# Mutating an antibody Fv against a PadR-domain protein

The site posed a problem of mixed chemistry: acidic, basic and nonpolar side chains lay close together on helices, so a residue suited to one neighbour could conflict with the next. The target was a transcription regulator PadR C-terminal domain-containing protein from candidate division MSBL1.

Target sequence: MGRTVPTFREEIEDEMDRWREFRKALRKDDREAFDEMMEACKRYSSAGSQAKASSPFQAMVLSILLGQEKRLSRLEEEIGEIRKLLKGD

Starting Fv: VH: QVHLQQSGAELLRPGTSVKMSCKASGYIFKLYTIGWTKQRPGHGLEWIGDIELFDDEINYNEKFKGKATLTADKSSSTAYMQFSSLTSEDSAIYYCARYLPGYLRLLGNYYWGQGTSVTVSS VL: DIILTQDELSNPVTSGESVSISCRSSKSLLWFGDNHYLNWFLQRPGQSPQLLIYLASRRASGVSDRFSGSGSGTDFTLEISRVKAEDVGVYYCQQLLELPWTFGGGTKLEIK

Co-folded model of the target and the binder:
Amino acid sequence: MGRTVPTFREEIEDEMDRWREFRKALRKDDREAFDEMMEACKRYSSAGSQAKASSPFQAMVLSILLGQEKRLSRLEEEIGEIRKLLKGD
Amino acid sequence: QVHLQQSGAELLRPGTSVKMSCKASGYIFKLYTIGWTKQRPGHGLEWIGDIELFDDEINYNEKFKGKATLTADKSSSTAYMQFSSLTSEDSAIYYCARYLPGYLRLLGNYYWGQGTSVTVSS
Amino acid sequence: DIILTQDELSNPVTSGESVSISCRSSKSLLWFGDNHYLNWFLQRPGQSPQLLIYLASRRASGVSDRFSGSGSGTDFTLEISRVKAEDVGVYYCQQLLELPWTFGGGTKLEIK
């Protein structure tokens, strides 16, 4: 306290705290899914800072979307490999 | 049934290099991570690094950077670790292990190879 | 690097009794939610490590319910009930919060 403008990292921590309040209202299974989703924020935090997003919310959502896109790509690849096995590859 | 078959024991001279292998079967190799761990006789376990095969991402423990080189051949489902400039400190059992990438690493799908014994005669 | 410290057991354990193995972390192993990023492994003599517990408290597939994990923040415990001869070996904790992934020094379990 003593700054007129918080750092981007401080703003991310504040946003994460707001998201923790949302998490408290979730059922157990939904909390687990939320925590899995949040790992993308951990993994891509450096890119979010370098991208200089206009808000922590934007950086966090972009990280989550990227994480989900990569998960989808992995699943598509797995399905492709399974289809090869079903065709006798 | 996931299986990781590691290459055989090595007896080597100081100052030389070794390249050991970890052949995977029973799963879709390119969708997982292969990690490497060092265990010296009578000592604990020390993580060396891993290779995420889907993204071709390699992570090293800083302690082993420049010492270890991780590679893989997806067509043969085989991961490799090369150690350079061997010393007696490198005498150990080296394990490969398969786990999931990203968040999924936390969910308990951890399988180990049988280990490769490396002895560097001092 | 996150340092994990495991204490030695002072004496061999009597078969059929319970034992607690501790692991202390230099840093809290929570990130965002309630899950602690800690694994427990058993390495039996002459064998590769085997996963027992993940996320500090969840048993891996095929692991006996005699094994249970607990703890929070920096202090973790593995409980082994009704210790059997097959439980002999070295128990390691491992953290998966921050690279490099680090292990505790190991706790040897012996039966008298």

All structures and binding outcomes were computational estimates, and none was measured. Numbering is sequential along each chain. Antibody residues are marked heavy or light, and unmarked residues belong to the target. Each design was built on and compared with the incumbent, the best design so far.

## Heavy L31F+L100R, light F32W

Heavy L31 contacted R74, E77 and E78, and heavy L100 grazed R74. Light F32 lay against M16, W19, R20, R23, F34 and M38. When these mutations were tried, predicted binding dropped.

Light W32 lost W19 and R20, heavy F31 lost the backbone hydrogen bond to R74, and heavy R100 found no steady partner. The larger rings may have fitted poorly.

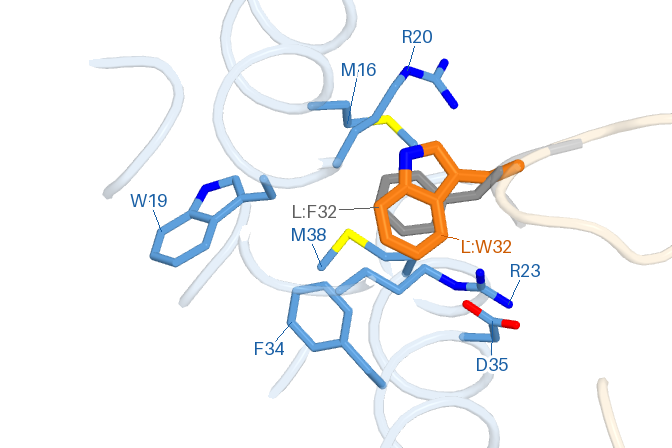
Light F32W is shown near W19, R20 and M38, with the old side chain gray, the new one orange and target residues blue. Throughout, dashed lines are the polar contacts of just the one model drawn; some don't hold up in repeat predictions, and the text doesn't count them.

## Heavy L31N+D55Y, light L97I

Heavy D55 formed salt bridges with R43 and K70, while heavy L31 and light L97 made backbone hydrogen bonds to R74 and K42, respectively. Under these mutations, modelled binding was worse.

The complex could not be placed reliably, so the loss of an acid between two basic residues was only a plausible cause.

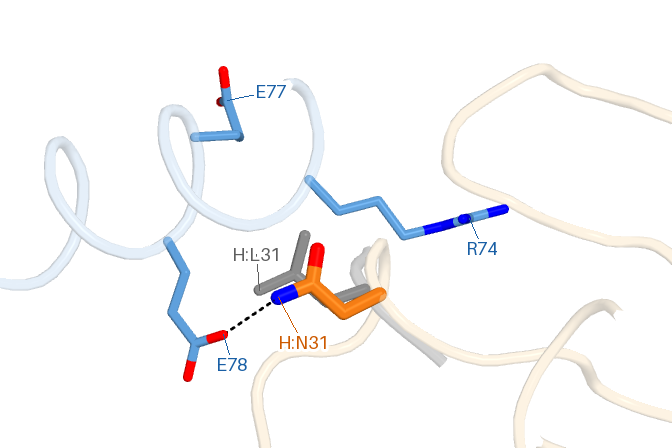
Heavy L31N is shown with R74, E77 and E78.

## Heavy K30T+E57A, light G33S

Heavy K30 paired with E77 and E81, heavy E57 paired with R43, and light G33 brushed R23 and D35. Against the incumbent, this variant was predicted to bind far more weakly.

No dependable structure emerged, but removing two complementary charges probably contributed.

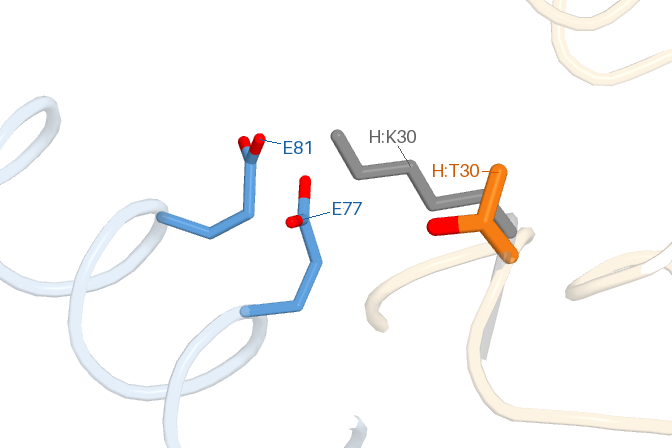
Heavy K30T is overlaid on the incumbent's pose beside E77 and E81.

## Heavy D55Y+L106N, light F32Y

Heavy D55 bridged R43 and K70, heavy L106 skimmed E39, and light F32 occupied the patch around M16 and M38. In this binder, the mutations sharply reduced predicted binding.

The binding geometry was uncertain. Lost salt bridges or a hydroxyl in nonpolar surroundings could have been responsible.

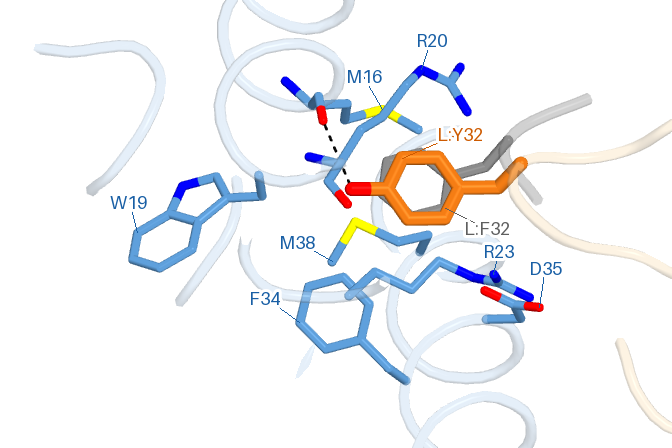
Light F32Y is shown with M16, W19, F34 and M38.

## Heavy D55I, light W31V+Y37N

Heavy D55 paired with R43 and K70, light W31 rested on M16 and K42, and light Y37 hydrogen-bonded to E39. With this set tried, binding fell steeply in the model.

No trustworthy arrangement was found. Giving up two aromatic surfaces and a charge may have left too little to anchor the antibody.

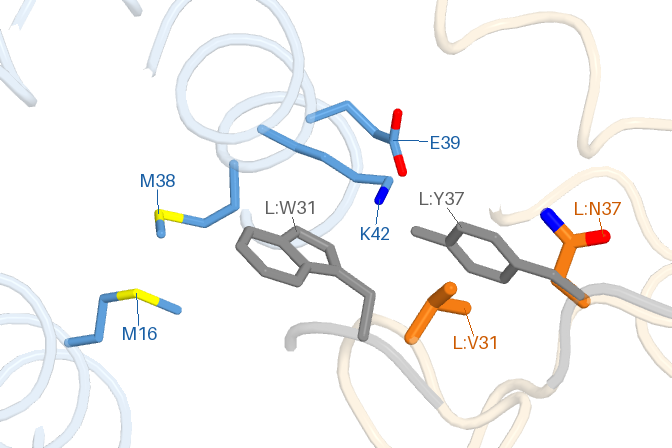
Light W31V+Y37N is superposed on the incumbent's pose near M16, E39 and K42.

## Heavy G102E, light W31M+F32V

Heavy G102 scarcely reached R43, while light W31 and F32 covered M16 and its surroundings. Under these mutations, computed binding was worse.

Heavy E102 lay against R43, but heavy E52, D55 and E57 lost their salt bridges to it. Light M31 left M16, and light V32 missed W19, R20, R23 and F34. Crowded acids and reduced nonpolar coverage were both possible causes.

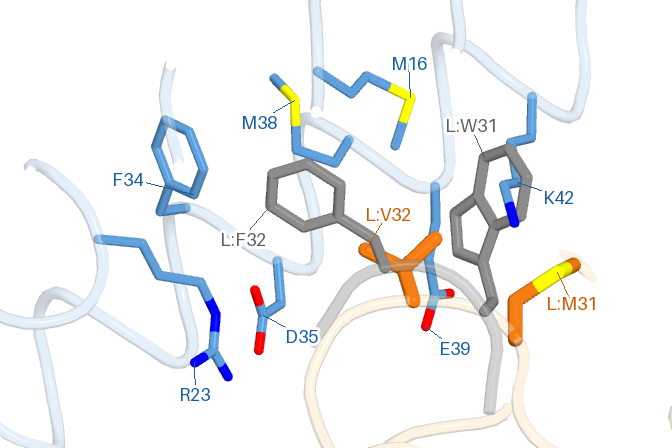
Light W31M+F32V is shown with M16, M38, E39 and K42.

## Heavy Y32H+F54L+Y103H

Heavy Y32 grazed R74, heavy F54 covered S73, R74 and E77, and heavy Y103 contacted E36 and E39. Relative to the incumbent, the variant was expected to bind more weakly.

Heavy H32 had no stable contact, heavy L54 lost S73, and heavy H103 kept only E39. The smaller side chains probably buried less surface, and the heavy D55 bridge to R43 also disappeared.

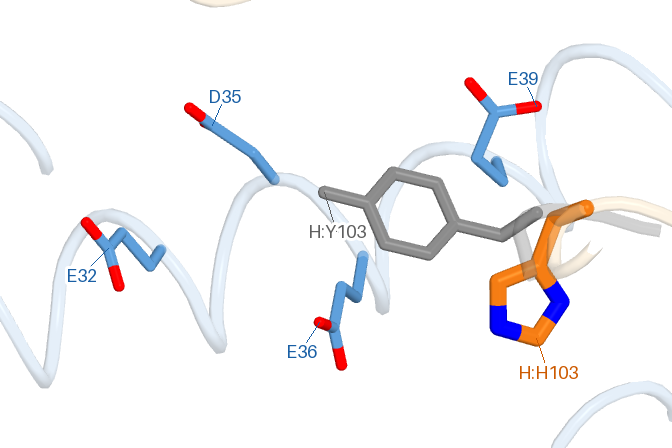
Heavy Y103H is shown near E36 and E39.

## Heavy E52Y+G108D, light D34Y

Heavy E52 paired with R43 and light D34 with R23, whereas heavy G108 had no steady partner. In this binder, the mutations boosted predicted binding, and all were carried forward.

Heavy Y52 only brushed R43 and R74, light Y34 leaned on R23, and heavy D108 remained unengaged. Heavy L104 gained contact with D35 and a backbone hydrogen bond to E36. This suggested an indirect benefit from rearrangement of CDR-H3, attributable to no single mutation.

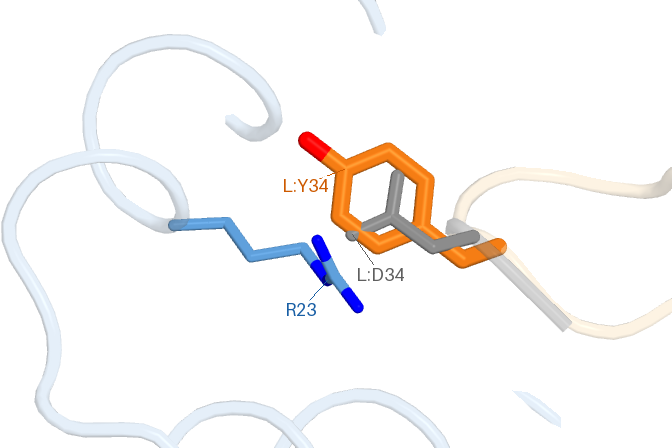
Light D34Y is shown beside R23.

## Heavy L31Y+L106V, light F32L

Heavy L31 contacted R74 and E78, heavy L106 now grazed R74, and light F32 still held its patch. When this combination was tried, modelled binding dropped greatly.

The pose was unresolved. Leucine may have been a poor substitute for the light F32 ring, although either heavy mutation could also have mattered.

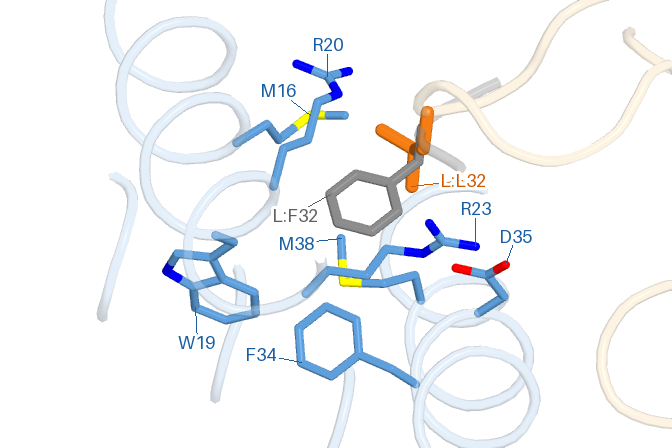
Light F32L is laid onto the incumbent's pose among M16, W19, F34 and M38.

## Heavy R105H, light Y34D+E98D

Heavy R105, initially paired with E39, now made a salt bridge and a backbone hydrogen bond to E36. Light Y34 touched R23, and light E98 had no lasting contact. Under these mutations, predicted binding was better, and the design became the incumbent.

Heavy H105 kept the backbone bond and exchanged the salt bridge for a hydrogen bond. Light D34 recovered its original bridge to R23, and light W31 gained a backbone hydrogen bond to R20. Firmer anchoring of CDR-L1 plausibly helped.

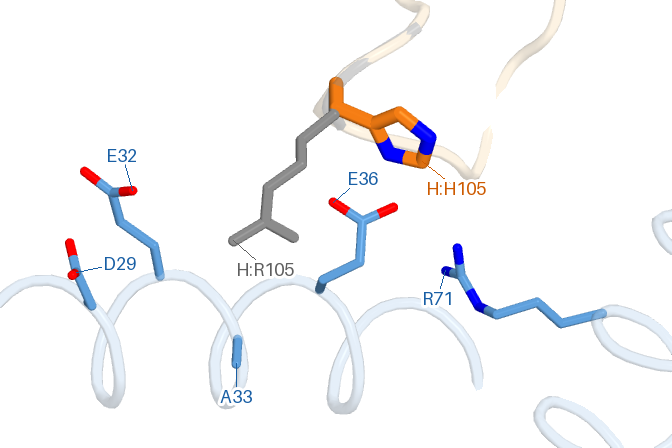
Heavy R105H is shown with E32, E36 and R71.

## Heavy G102Y+Y103K, light N35L

Heavy G102 skimmed E36 and E39, heavy Y103 had shifted onto R71 and R74, and light N35 brushed D35. Variant and incumbent were predicted to bind about equally, so the incumbent stayed.

Heavy Y102 met R43, heavy K103 brought positive charge near R71 and R74, and light L35 made no steady contact. New hydrogen bonds from light W31 and L96 may have offset the repulsion.

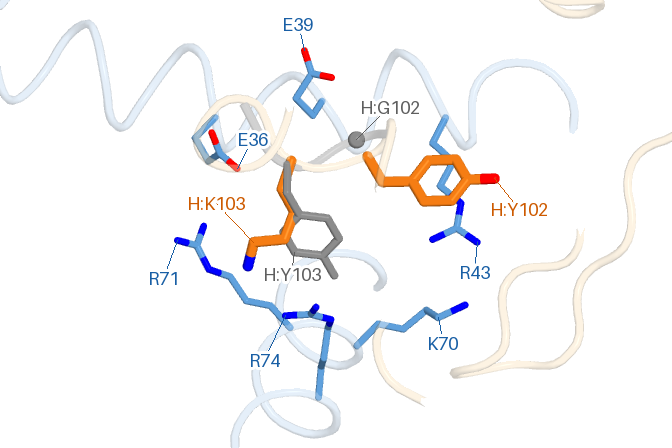
Heavy G102Y+Y103K is shown with R43, R71 and R74.

## Heavy Y103W, light W31Y+F32I

Heavy Y103 rested on R71 and R74. Light W31 contacted M16, R20, M38, C41 and K42, adjoining the patch under light F32. In this binder, the mutations greatly reduced computed binding.

No reliable pose was obtained, but the result was consistent with a preference for the original CDR-L1 aromatic pair.

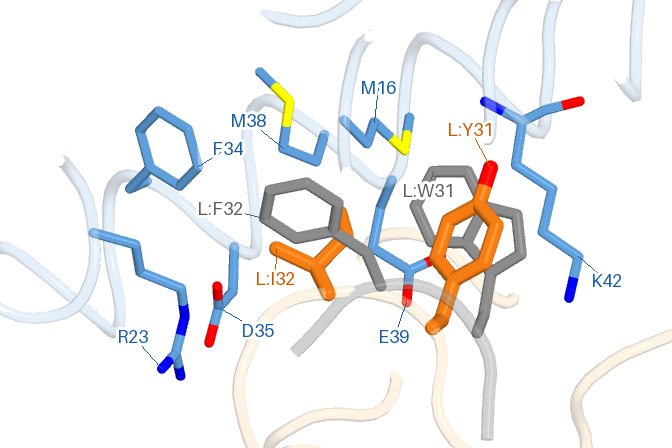
Light W31Y+F32I is shown with M16, F34, M38 and K42.

## Heavy E57Y+Y103F, light Y37L

Heavy E57 paired with R43, heavy Y103 contacted R71 and R74, and light Y37 hydrogen-bonded to E39 while touching K42. Once these were tried, binding declined in the model.

Heavy F103 retained both arginines, but heavy Y57 disengaged, heavy D55 lost R43, and light L37 merely grazed K42. The missing polar interactions were the likelier cause.

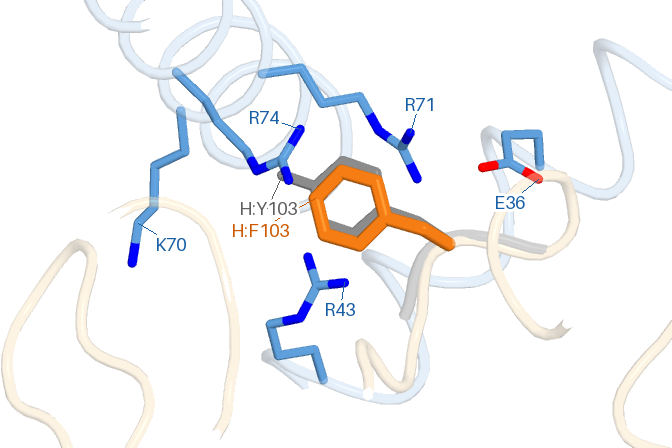
Heavy Y103F is shown near R71 and R74.

## Heavy F54Q+L104R, light Y37Q

Heavy F54 covered S73, R74 and E77, heavy L104 lay along D35, E36 and E39, and light Y37 engaged E39 and K42. Under these mutations, predicted binding was far worse.

Heavy Q54 hydrogen-bonded to R74, light Q37 did so to E39, and heavy R104 paired with E36. These bonds apparently failed to compensate for reduced packing and broken salt bridges from heavy K30 to E81 and heavy D55 to R43.

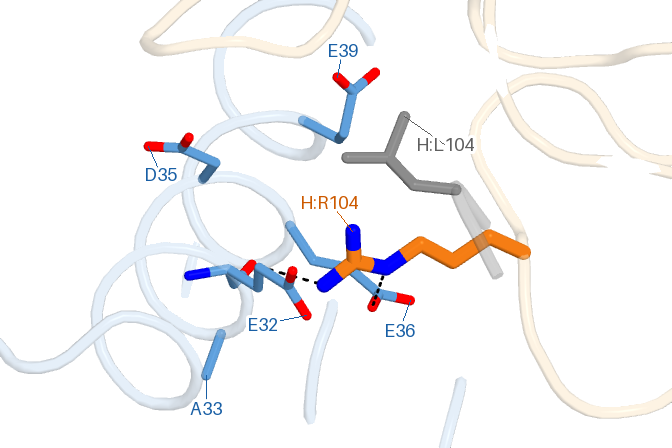
Heavy L104R is shown with D35, E36 and E39.

## Heavy L31T+F54Y+G102R

Heavy L31 and F54 both lay against R74, while heavy G102 brushed E36 and E39. Compared with the incumbent, the variant was expected to bind much more weakly.

Heavy T31 and Y54 preserved the earlier contacts. Heavy R102 paired with E39 but approached the positive K42, and heavy L104 lost D35 and its backbone bond to E36. Repulsion and a displaced CDR-H3 may have outweighed the gains.

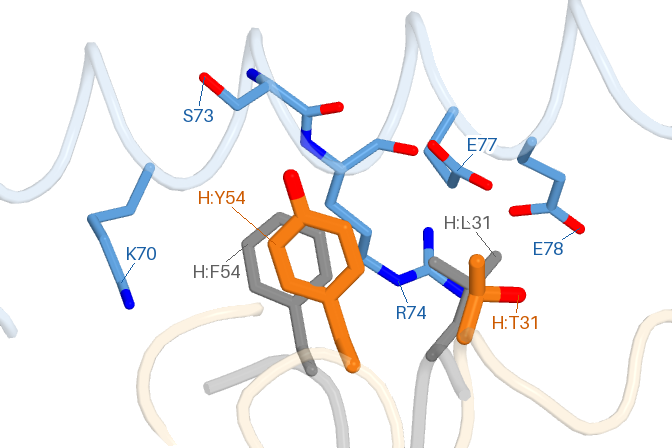
Heavy L31T+F54Y is shown with S73, R74, E77 and E78.

## Heavy L100R+G102Y+H105G

Heavy L100 grazed R74, heavy G102 skimmed E36 and E39, and heavy H105 hydrogen-bonded to E36. In this binder, the mutations lowered modelled binding.

Heavy Y102 contacted R43, heavy R100 pressed against the like-charged R74, and heavy G105 lost the bonds to E36. The latter two seemed likelier causes, since heavy G102Y had also appeared in a design that matched the incumbent.

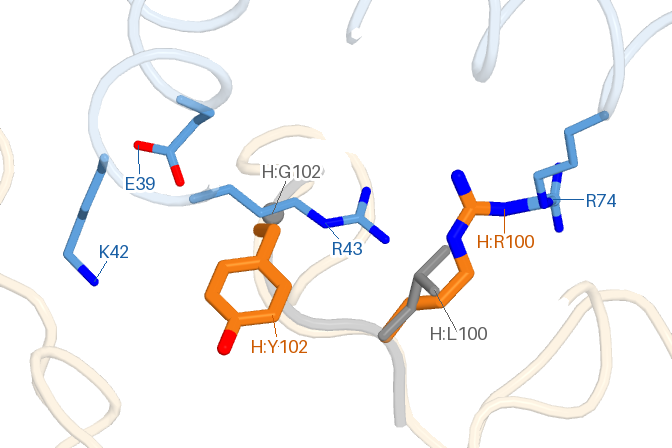
Heavy L100R+G102Y is shown near R43 and R74.

## The final design and what the target favored

The best design carried heavy E52Y+R105H+G108D and light E98D, with light D34 restored. Its interface was modelled with confidence, and it was predicted to bind far better than the start.

Final Fv: VH: QVHLQQSGAELLRPGTSVKMSCKASGYIFKLYTIGWTKQRPGHGLEWIGDIYLFDDEINYNEKFKGKATLTADKSSSTAYMQFSSLTSEDSAIYYCARYLPGYLHLLDNYYWGQGTSVTVSS VL: DIILTQDELSNPVTSGESVSISCRSSKSLLWFGDNHYLNWFLQRPGQSPQLLIYLASRRASGVSDRFSGSGSGTDFTLEISRVKAEDVGVYYCQQLLDLPWTFGGGTKLEIK

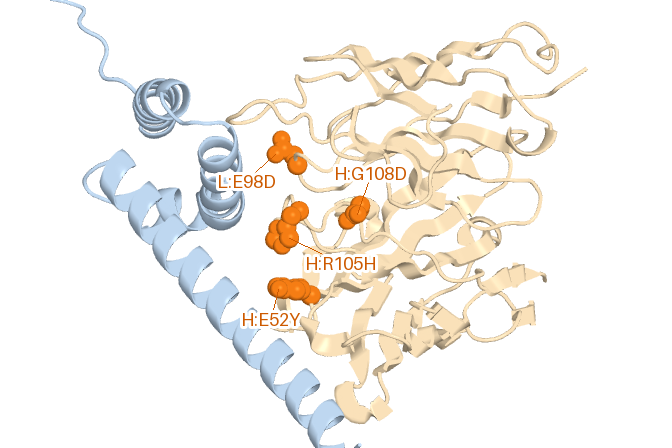
The whole final complex is shown with the target pale blue, the antibody pale orange and side chains differing from the start as orange spheres.

Because mutations came in groups, the preferences at single positions remained inferences. The predictions favored the aromatic light W31 and F32 on the patch around M16 and M38, with light Y37 offering a ring and a hydroxyl to E39. Nonpolar heavy L31 and F54 suited the surface around R74. Along the acidic stretch at E36, heavy L104 supplied packing and heavy H105 hydrogen bonds.

Complementary charges completed the favored interface: acidic heavy D55 at R43 and K70, heavy E57 at R43, light D34 at R23, and basic heavy K30 at E77 and E81. The predictions argued against replacing light W31 or F32, breaking the heavy D55 bridge to R43, trading packed surface for polar bonds, and adding arginine to CDR-H3.